Antibody Fv substitutions against human BMP10

The target is human bone morphogenetic protein 10 (BMP10), a secreted growth factor of the TGF-beta family. The site is a largely hydrophobic surface of strands and loops, bordered by a short helical stretch.

Target sequence: NAKGNYCKRTPLYIDFKEIGWDSWIIAPPGYEAYECRGVCNYPLAEHLTPTKHAIIQALVHLKNSQKASKACCVPTKLEPISILYLDKGVVTYKFKYEGMAVSECGCR

Starting Fv: VH: QVQLQQSGPRLVRPSQTLSLTCAISGDSVSSSSAIWSWIRQSPSRGLEWLGRTFYNKKWLDDYAVSVKSRITVNPDTSRNQFTLQLNSVTPEDTALYYCARIDLPSSVLHLFFDYWGQGTLVTVSS VL: QSALTQPASVSGSPGQSITISCTGTSSDIGGDDAVSWYQQHPDKAPKVLLYEDSKRSSGVSSRFSGSKSGNTASLTISGLQAEDQADYHCSSITKNGRQVFGGGTKLTVL

All structures and binding outcomes here are computed predictions, not assay results. Numbering is sequential along each chain and follows no antibody scheme. Binder residues carry VH or VL, and residues without a chain label are the target's.

In the starting model, CDR-H2 meets Asp22, Ile26, Leu84 and Val91, while CDR-H3 lies across Ala27, Ser82 to Leu84, and Tyr93. The VL loops address Tyr93, Lys94 and Phe95.

Round 1. In silico, VL G31M, E52S and K95L should leave affinity about where it starts. VL Leu95 keeps the lysine's backbone hydrogen bond with Tyr93 and adds packing on Thr92. VL Ser52 still meets Phe95, and VL Met31 only grazes the target. VH Lys57 loses its salt bridge with Asp22, so gains and losses may cancel. The starting design stays.

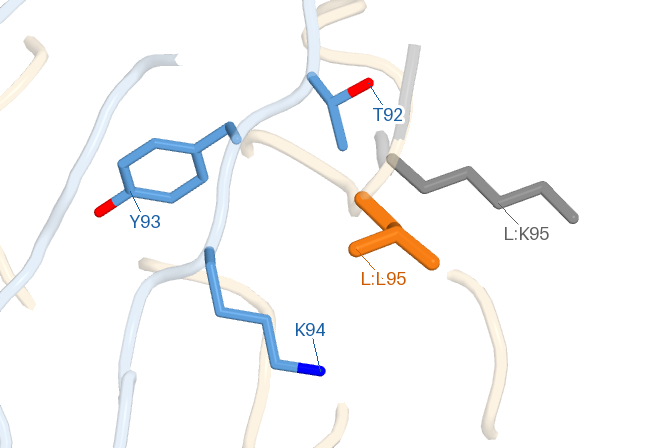
VL K95L is shown by Thr92, Tyr93 and Lys94, with the old side chain gray, the new one orange and target residues blue. Here and below, any dashes link polar atoms that lie close in one sampled model; only those that persist from model to model count as bonds in the text.

Round 2. Following VH S107W with VL D33S and A34G, predicted binding is enhanced. VH Trp107, like the serine, only brushes Pro28, Gly30 and Tyr31, and VL Gly34 gives up the alanine's packing on Tyr93 and Phe95. The benefit may come through neighbors: VH Ser106 forms a backbone hydrogen bond with Gly30, and VH Leu111 reaches Leu84. All three substitutions carry forward.

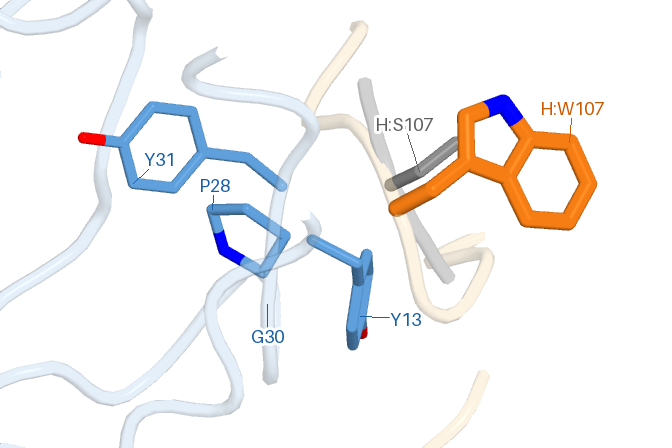
VH S107W is shown with target Tyr13, Pro28, Gly30 and Tyr31.

Round 3. For VL D32L and G34W, the computed call is binding greatly weakened relative to the best design so far. VL Asp32 makes a salt bridge with Lys94 and hydrogen bonds to the backbone of Phe95 and Lys96, which a leucine side chain cannot supply. VL Trp34 bonds to Ser82 and rests on Phe95, but its bulk may disturb CDR-H3, which loses the Gly30 bond.

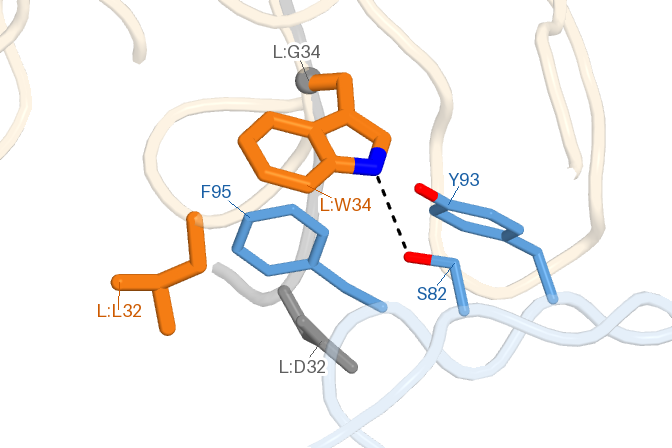
VL D32L and G34W appear by target Ser82, Tyr93 and Phe95, with the old binder laid onto the new pose.

Round 4. The variant with VH W107Y, VH V108M and VL G34Y looks, in the model, like a worse binder than the best design so far. Both VH positions stay peripheral. VL Tyr34 gains packing on Phe95, yet VH Ser106 loses Gly30 and VH Leu111 loses Leu84. The same losses accompany tryptophan at VL 34, suggesting that a large ring fits poorly there.

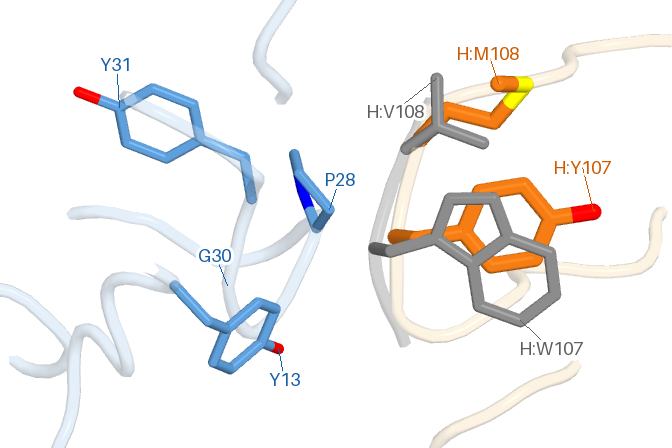
VH W107Y and V108M are drawn with target Tyr13, Pro28, Gly30 and Tyr31.

Round 5. In silico, VH N56H and P105S should raise affinity. VH His56 keeps the asparagine's packing on Ile26 and adds a hydrogen bond to the Asp22 backbone, while VH Ser105 only skims Pro29. VH Trp107 settles against Tyr13, although VH Ser106 and VH Lys57 lose hydrogen bonds. A ring that both packs and donates a hydrogen bond plausibly suits this edge, but neither substitution is tested alone. Both are kept.

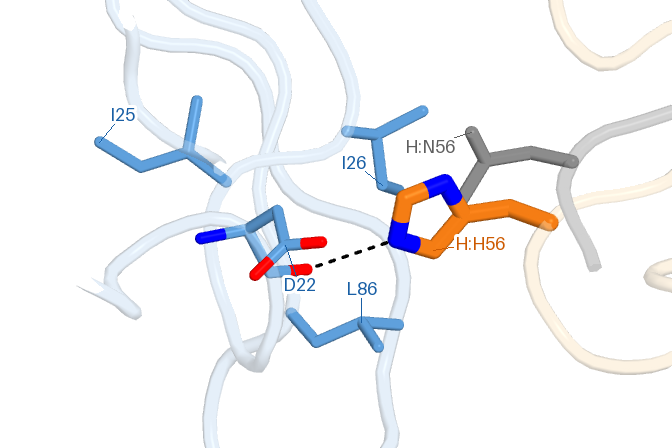
VH N56H is shown with target Asp22, Ile25, Ile26 and Leu86.

Round 6. Following VH W107P with VL D32F, S33D and K95E, modelled binding is enhanced. VL Phe32 trades the aspartate's salt bridge and hydrogen bonds for packing on Tyr93 and Phe95, and VL Asp33 also meets Phe95. VL Glu95 preserves the backbone bond with Tyr93, while VH Pro107 gives up Tyr13. Covering the aromatic patch may outweigh these losses, though the credit belongs to the set. All four carry forward.

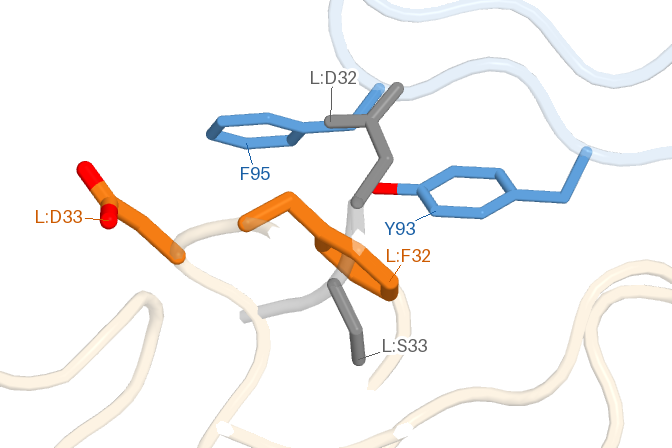
VL D32F and S33D appear by target Tyr93 and Phe95, with the old binder laid onto the new pose.

Round 7. For VH L104M and L111W with VL T94M and E95L, the prediction is much weaker binding than the best design so far. VH Trp111 adds packing on Leu84 and a hydrogen bond to Tyr93, and the other substituted positions keep their contacts. However, VH Leu109 comes away from Ser82 and Leu84, and VL Asn96 loses its bond to the Val91 backbone. The indole may crowd its neighbors.

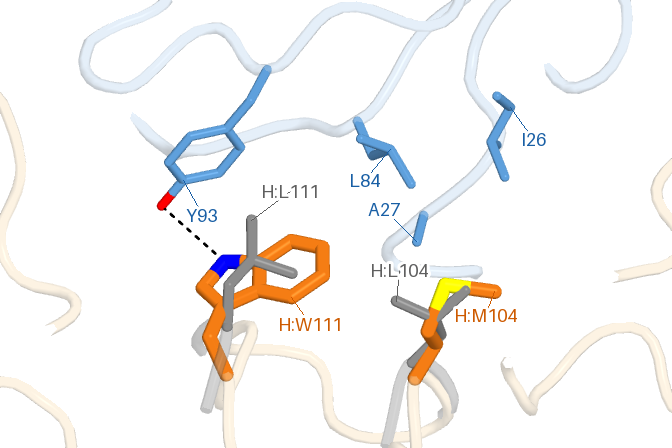
VH L104M and L111W are drawn with target Ile26, Ala27, Leu84 and Tyr93.

Round 8. The variant carrying VH H56L and K57R with VL I93S and N96L looks computationally like a worse binder than the best design so far. VH Leu56 lies against Ile26 and Leu86 but cannot reproduce the histidine's bonds to the backbone of Asp22 and Ile25. VH Arg57 exchanges the Asp22 salt bridge for backbone bonds, and VL Leu96 drops the Val91 bond. VL Ser93 still meets Tyr93, but VL Phe32 loses its aromatic packing.

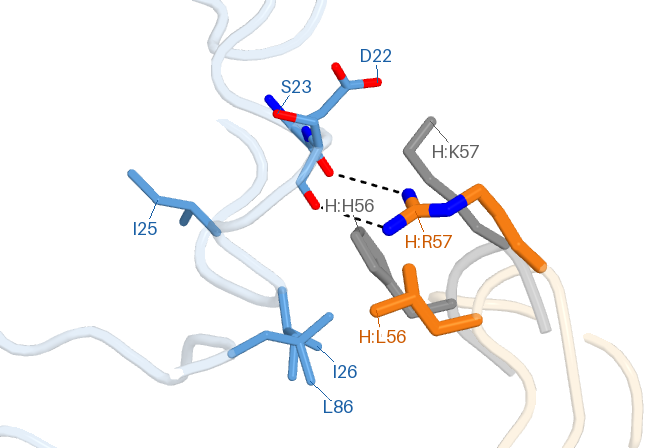
VH H56L and K57R are shown with target Asp22, Ser23, Ile25, Ile26 and Leu86.

Round 9. In silico, VL D28N, E95I, N96G and G97A should lower affinity. CDR-L3 loses its hydrogen bonds to the backbone of Tyr93 and Val91, and VL Phe32 lifts off Tyr93 and Phe95. New packing of VL Ala97 on Val91 apparently does not make up for the looser hold on this strand. VL 28 makes no lasting contact before or after.

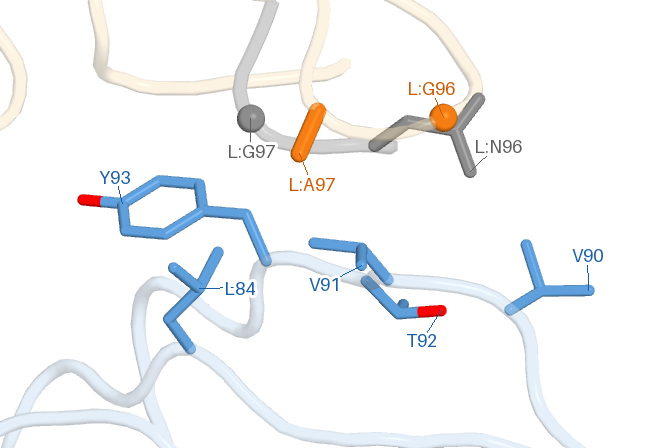
VL N96G and G97A appear with target Leu84 and Val90 through Tyr93.

Round 10. Following VH H56V and VL D33Y, predicted binding is essentially unaltered. VH Val56 retains Ile26 without the histidine's hydrogen bonds, and VL Tyr33 meets Phe95 as the aspartate does. VH Lys57 swaps its Asp22 salt bridge for a bond to the Ser23 backbone. The contacts do not explain why these losses cost so little. Neither substitution is kept.

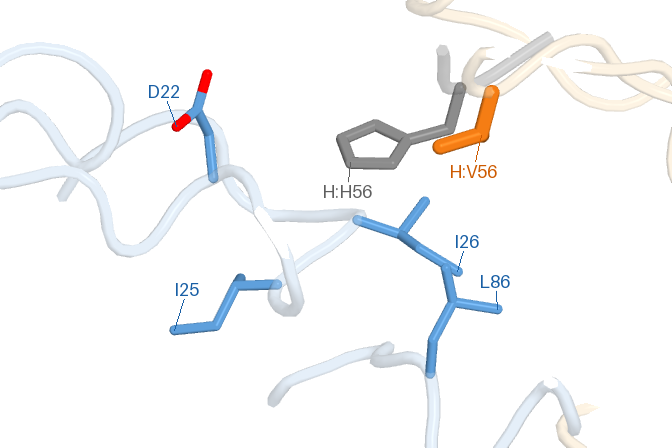
VH H56V is drawn with target Asp22, Ile25, Ile26 and Leu86.

Round 11. For VH I35W, L60Y and L109F with VL E95Y, the computed call is weakened binding relative to the best design so far. VH Trp35 gains packing on Leu84 and Val91, VH Tyr60 on Leu86, and VH Phe109 on Pro28. VL Tyr95 keeps its backbone bond, but VL Asn96 loses the one to Val91. The combined bulk may keep the loops from seating well.

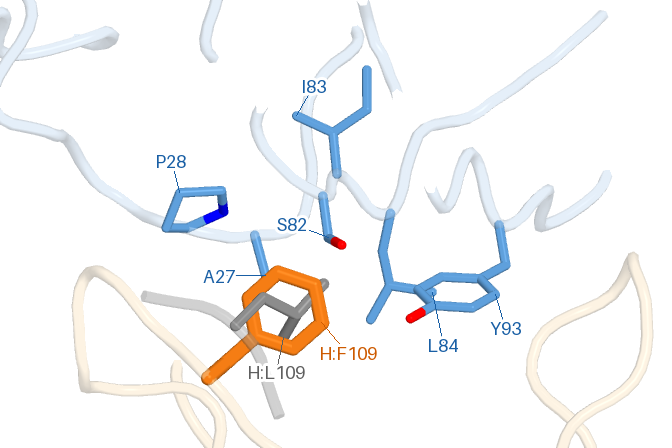
VH L109F is shown with target Ala27, Pro28, Ser82, Ile83, Leu84 and Tyr93.

Round 12. The VH K57G, VH V108E and VL I93T variant looks like a worse binder in the model than the best design so far. Glycine removes the side chain that pairs with Asp22, and VH Glu108 finds no steady partner. VL Thr93 stays on Tyr93, but VL Phe32 loses its packing and VL Asn96 its hydrogen bond, so the cost may be spread over both chains.

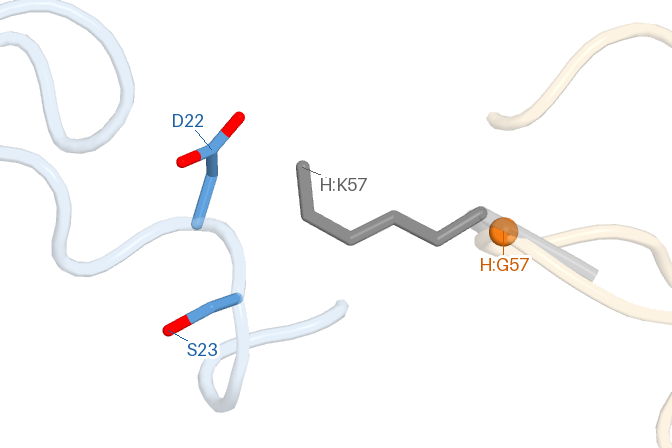
VH K57G appears with target Asp22 and Ser23.

Round 13. In silico, VH H56F with VL F32Y, D33Y and G97L should lower affinity. VH Phe56 covers Ile25, Ile26 and Leu86, but the histidine's hydrogen bonds and the neighboring Asp22 salt bridge disappear. VL Tyr33 takes up Tyr93 as VL Tyr32 and VL Ile93 release it, and VL Leu97 reaches Leu84 and Val91. The extra nonpolar contact seems not to repay what is displaced.

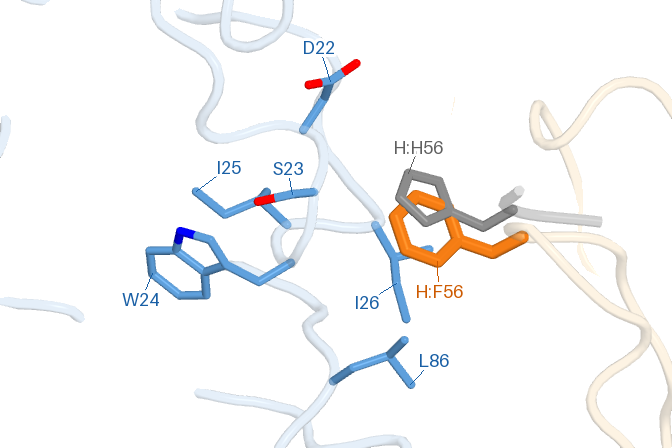
VH H56F is drawn with target Asp22 through Ile26 and Leu86.

Round 14. Following VH H56M and S106F with VL F32I and I93L, modelled binding is reduced. VH Met56 spreads over Ser23 to Ile26 and Leu86 without hydrogen bonding, and VL Ile32 holds Phe95 but not Tyr93. Either loss could contribute. VH Phe106 remains at the fringe, and VL Leu93 preserves the contact with Tyr93.

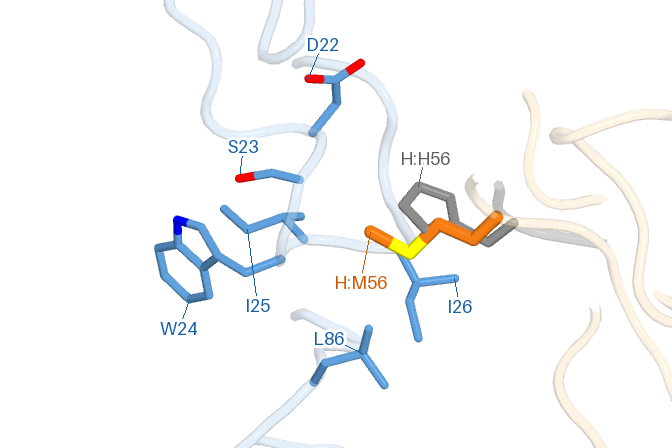
VH H56M is shown with target Asp22 through Ile26 and Leu86.

Round 15. For VH K57Y and P107G with VL I29V and D33Y, the prediction is slightly weaker binding than the best design so far. VH Tyr57 replaces the Asp22 salt bridge with a neutral hydrogen bond, perhaps a partial substitute. VL Tyr33 meets Tyr93 instead of Phe95, while VL Phe32 leaves Tyr93. VH Gly107 and VL Val29 make little or no contact.

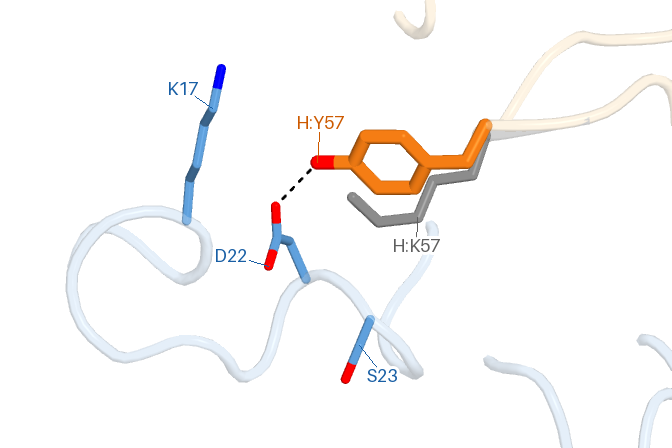
VH K57Y appears with target Lys17, Asp22 and Ser23.

Round 16. The variant combining VH P107G with VL F32D, D33Y and I93T looks, by computation, neither better nor worse than the best design so far. VL Asp32 keeps only Phe95, but VL Tyr33 covers Tyr93, so a ring at one position may stand in for a ring at the other. VL Thr93 retains Tyr93, and VH Gly107 stays marginal. The set is not carried forward.

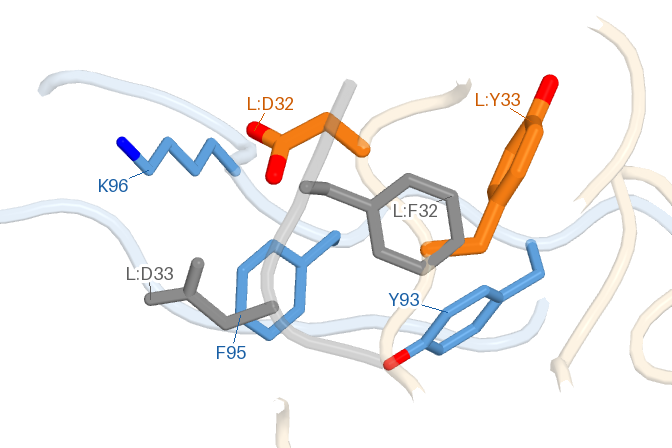
VL F32D and D33Y are drawn with target Tyr93, Phe95 and Lys96.

Round 17. In silico, VH F54I, S105F and P107L should lower affinity slightly. VH Ile54 only brushes Ile26 and Val91, where the phenylalanine packs, and VH Phe105 scarcely reaches Pro29. VH Leu107 gains Tyr13, which may partly offset both that loss and the loss of the CDR-L3 hydrogen bonds to Tyr93 and Val91.

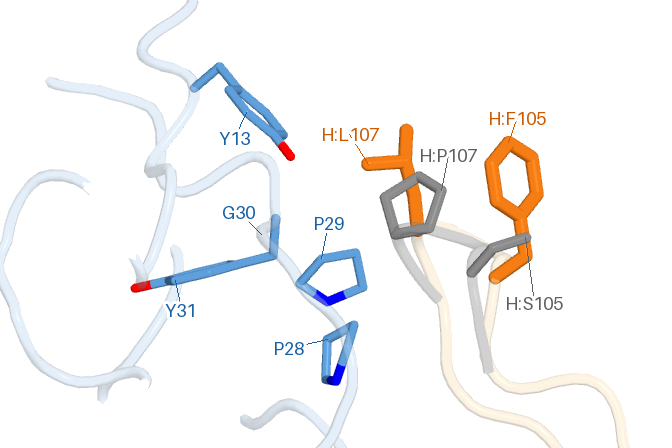
VH P107L and S105F are shown with target Tyr13 and Pro28 through Tyr31.

Round 18. Following VH F54L with VL I93V, E95I and R98Y, predicted binding is about the same. VH Leu54 loosens from Ile26 and Val91, but VH Arg52 meets Val91 and VH Leu60 meets Leu86, possibly compensating. VL Val93 and VL Ile95 preserve the packing and backbone bond with Tyr93, and VL Tyr98 stays off the target. The best design so far stands.

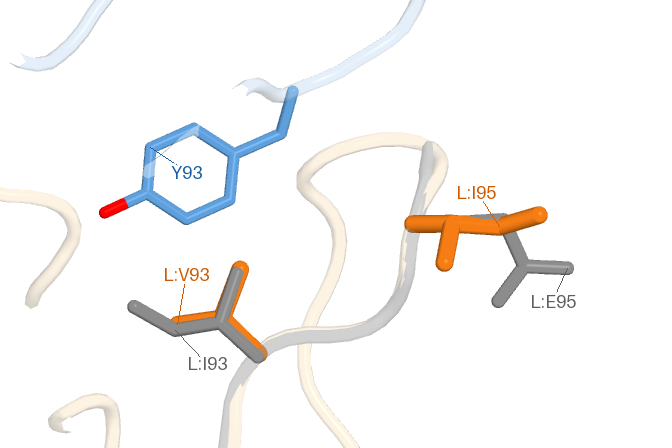
VL E95I and I93V appear with target Tyr93.

Round 19. For VH L104W with VL F32L and G97F, the computed call is binding greatly weakened relative to the best design so far. VH Trp104 and VL Phe97 both press on Leu84 and may overfill the center of the interface. Around them, VH Leu109 loses Ala27 and VH His56 loses its Asp22 bond. VL Leu32 leaves Tyr93 and only grazes Phe95.

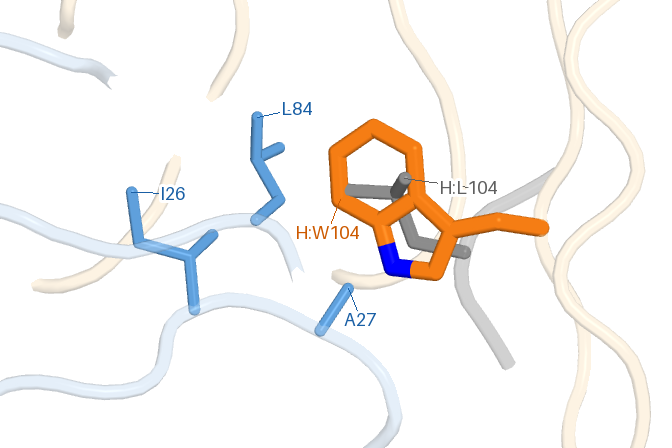
VH L104W is drawn with target Ile26, Ala27 and Leu84.

The best design overall is the one from round 6, predicted to bind far better than the start. It carries VH N56H, P105S and S107P with VL D32F, A34G and K95E, while VL 33 is back to its starting aspartate.

Final Fv: VH: QVQLQQSGPRLVRPSQTLSLTCAISGDSVSSSSAIWSWIRQSPSRGLEWLGRTFYHKKWLDDYAVSVKSRITVNPDTSRNQFTLQLNSVTPEDTALYYCARIDLSSPVLHLFFDYWGQGTLVTVSS VL: QSALTQPASVSGSPGQSITISCTGTSSDIGGFDGVSWYQQHPDKAPKVLLYEDSKRSSGVSSRFSGSKSGNTASLTISGLQAEDQADYHCSSITENGRQVFGGGTKLTVL

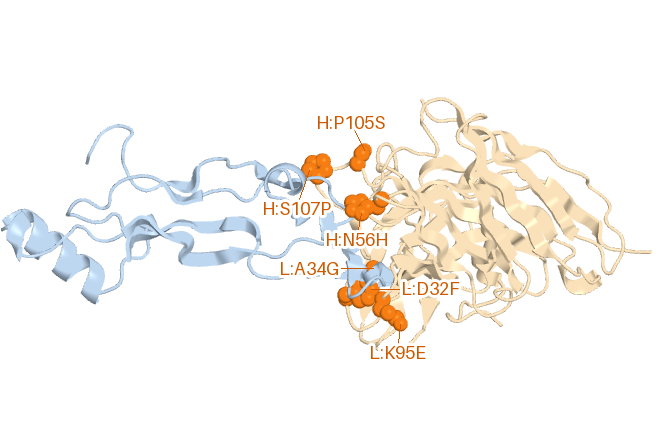
The final complex is shown with the target pale blue, the binder pale orange and side chains that differ from the start as orange spheres.

The predictions favor a moderately sized hydrophobic center with polar contacts at its edges, though every preference is inferred from grouped substitutions. Leucines at VH 104, 109 and 111 cover Ala27, Ser82 to Leu84, and Tyr93. VH Phe54 meets Ile26 and Val91, with leucine tolerated in one combination. At the helical edge, the favored pair is VH Lys57, opposite acidic Asp22, and VH His56, which packs on Ile26 and bonds to the target backbone. A variant with compact valine at VH 56 does about as well.

On the VL side, the models favor an aromatic ring at VL 32 or 33 against the Tyr93 and Phe95 patch, flanked by VL Glu52 and VL Ile93, with a small residue at VL 34. VL Asn96 supplies a hydrogen bond to the Val91 backbone. VL 95 bonds through its own backbone and accepts varied side chains.

The main thing to avoid is added bulk near the center. Variants with large rings at VH 104, 109 or 111, or at VL 34 or 97, are all predicted to bind worse, even where the new ring gains contacts.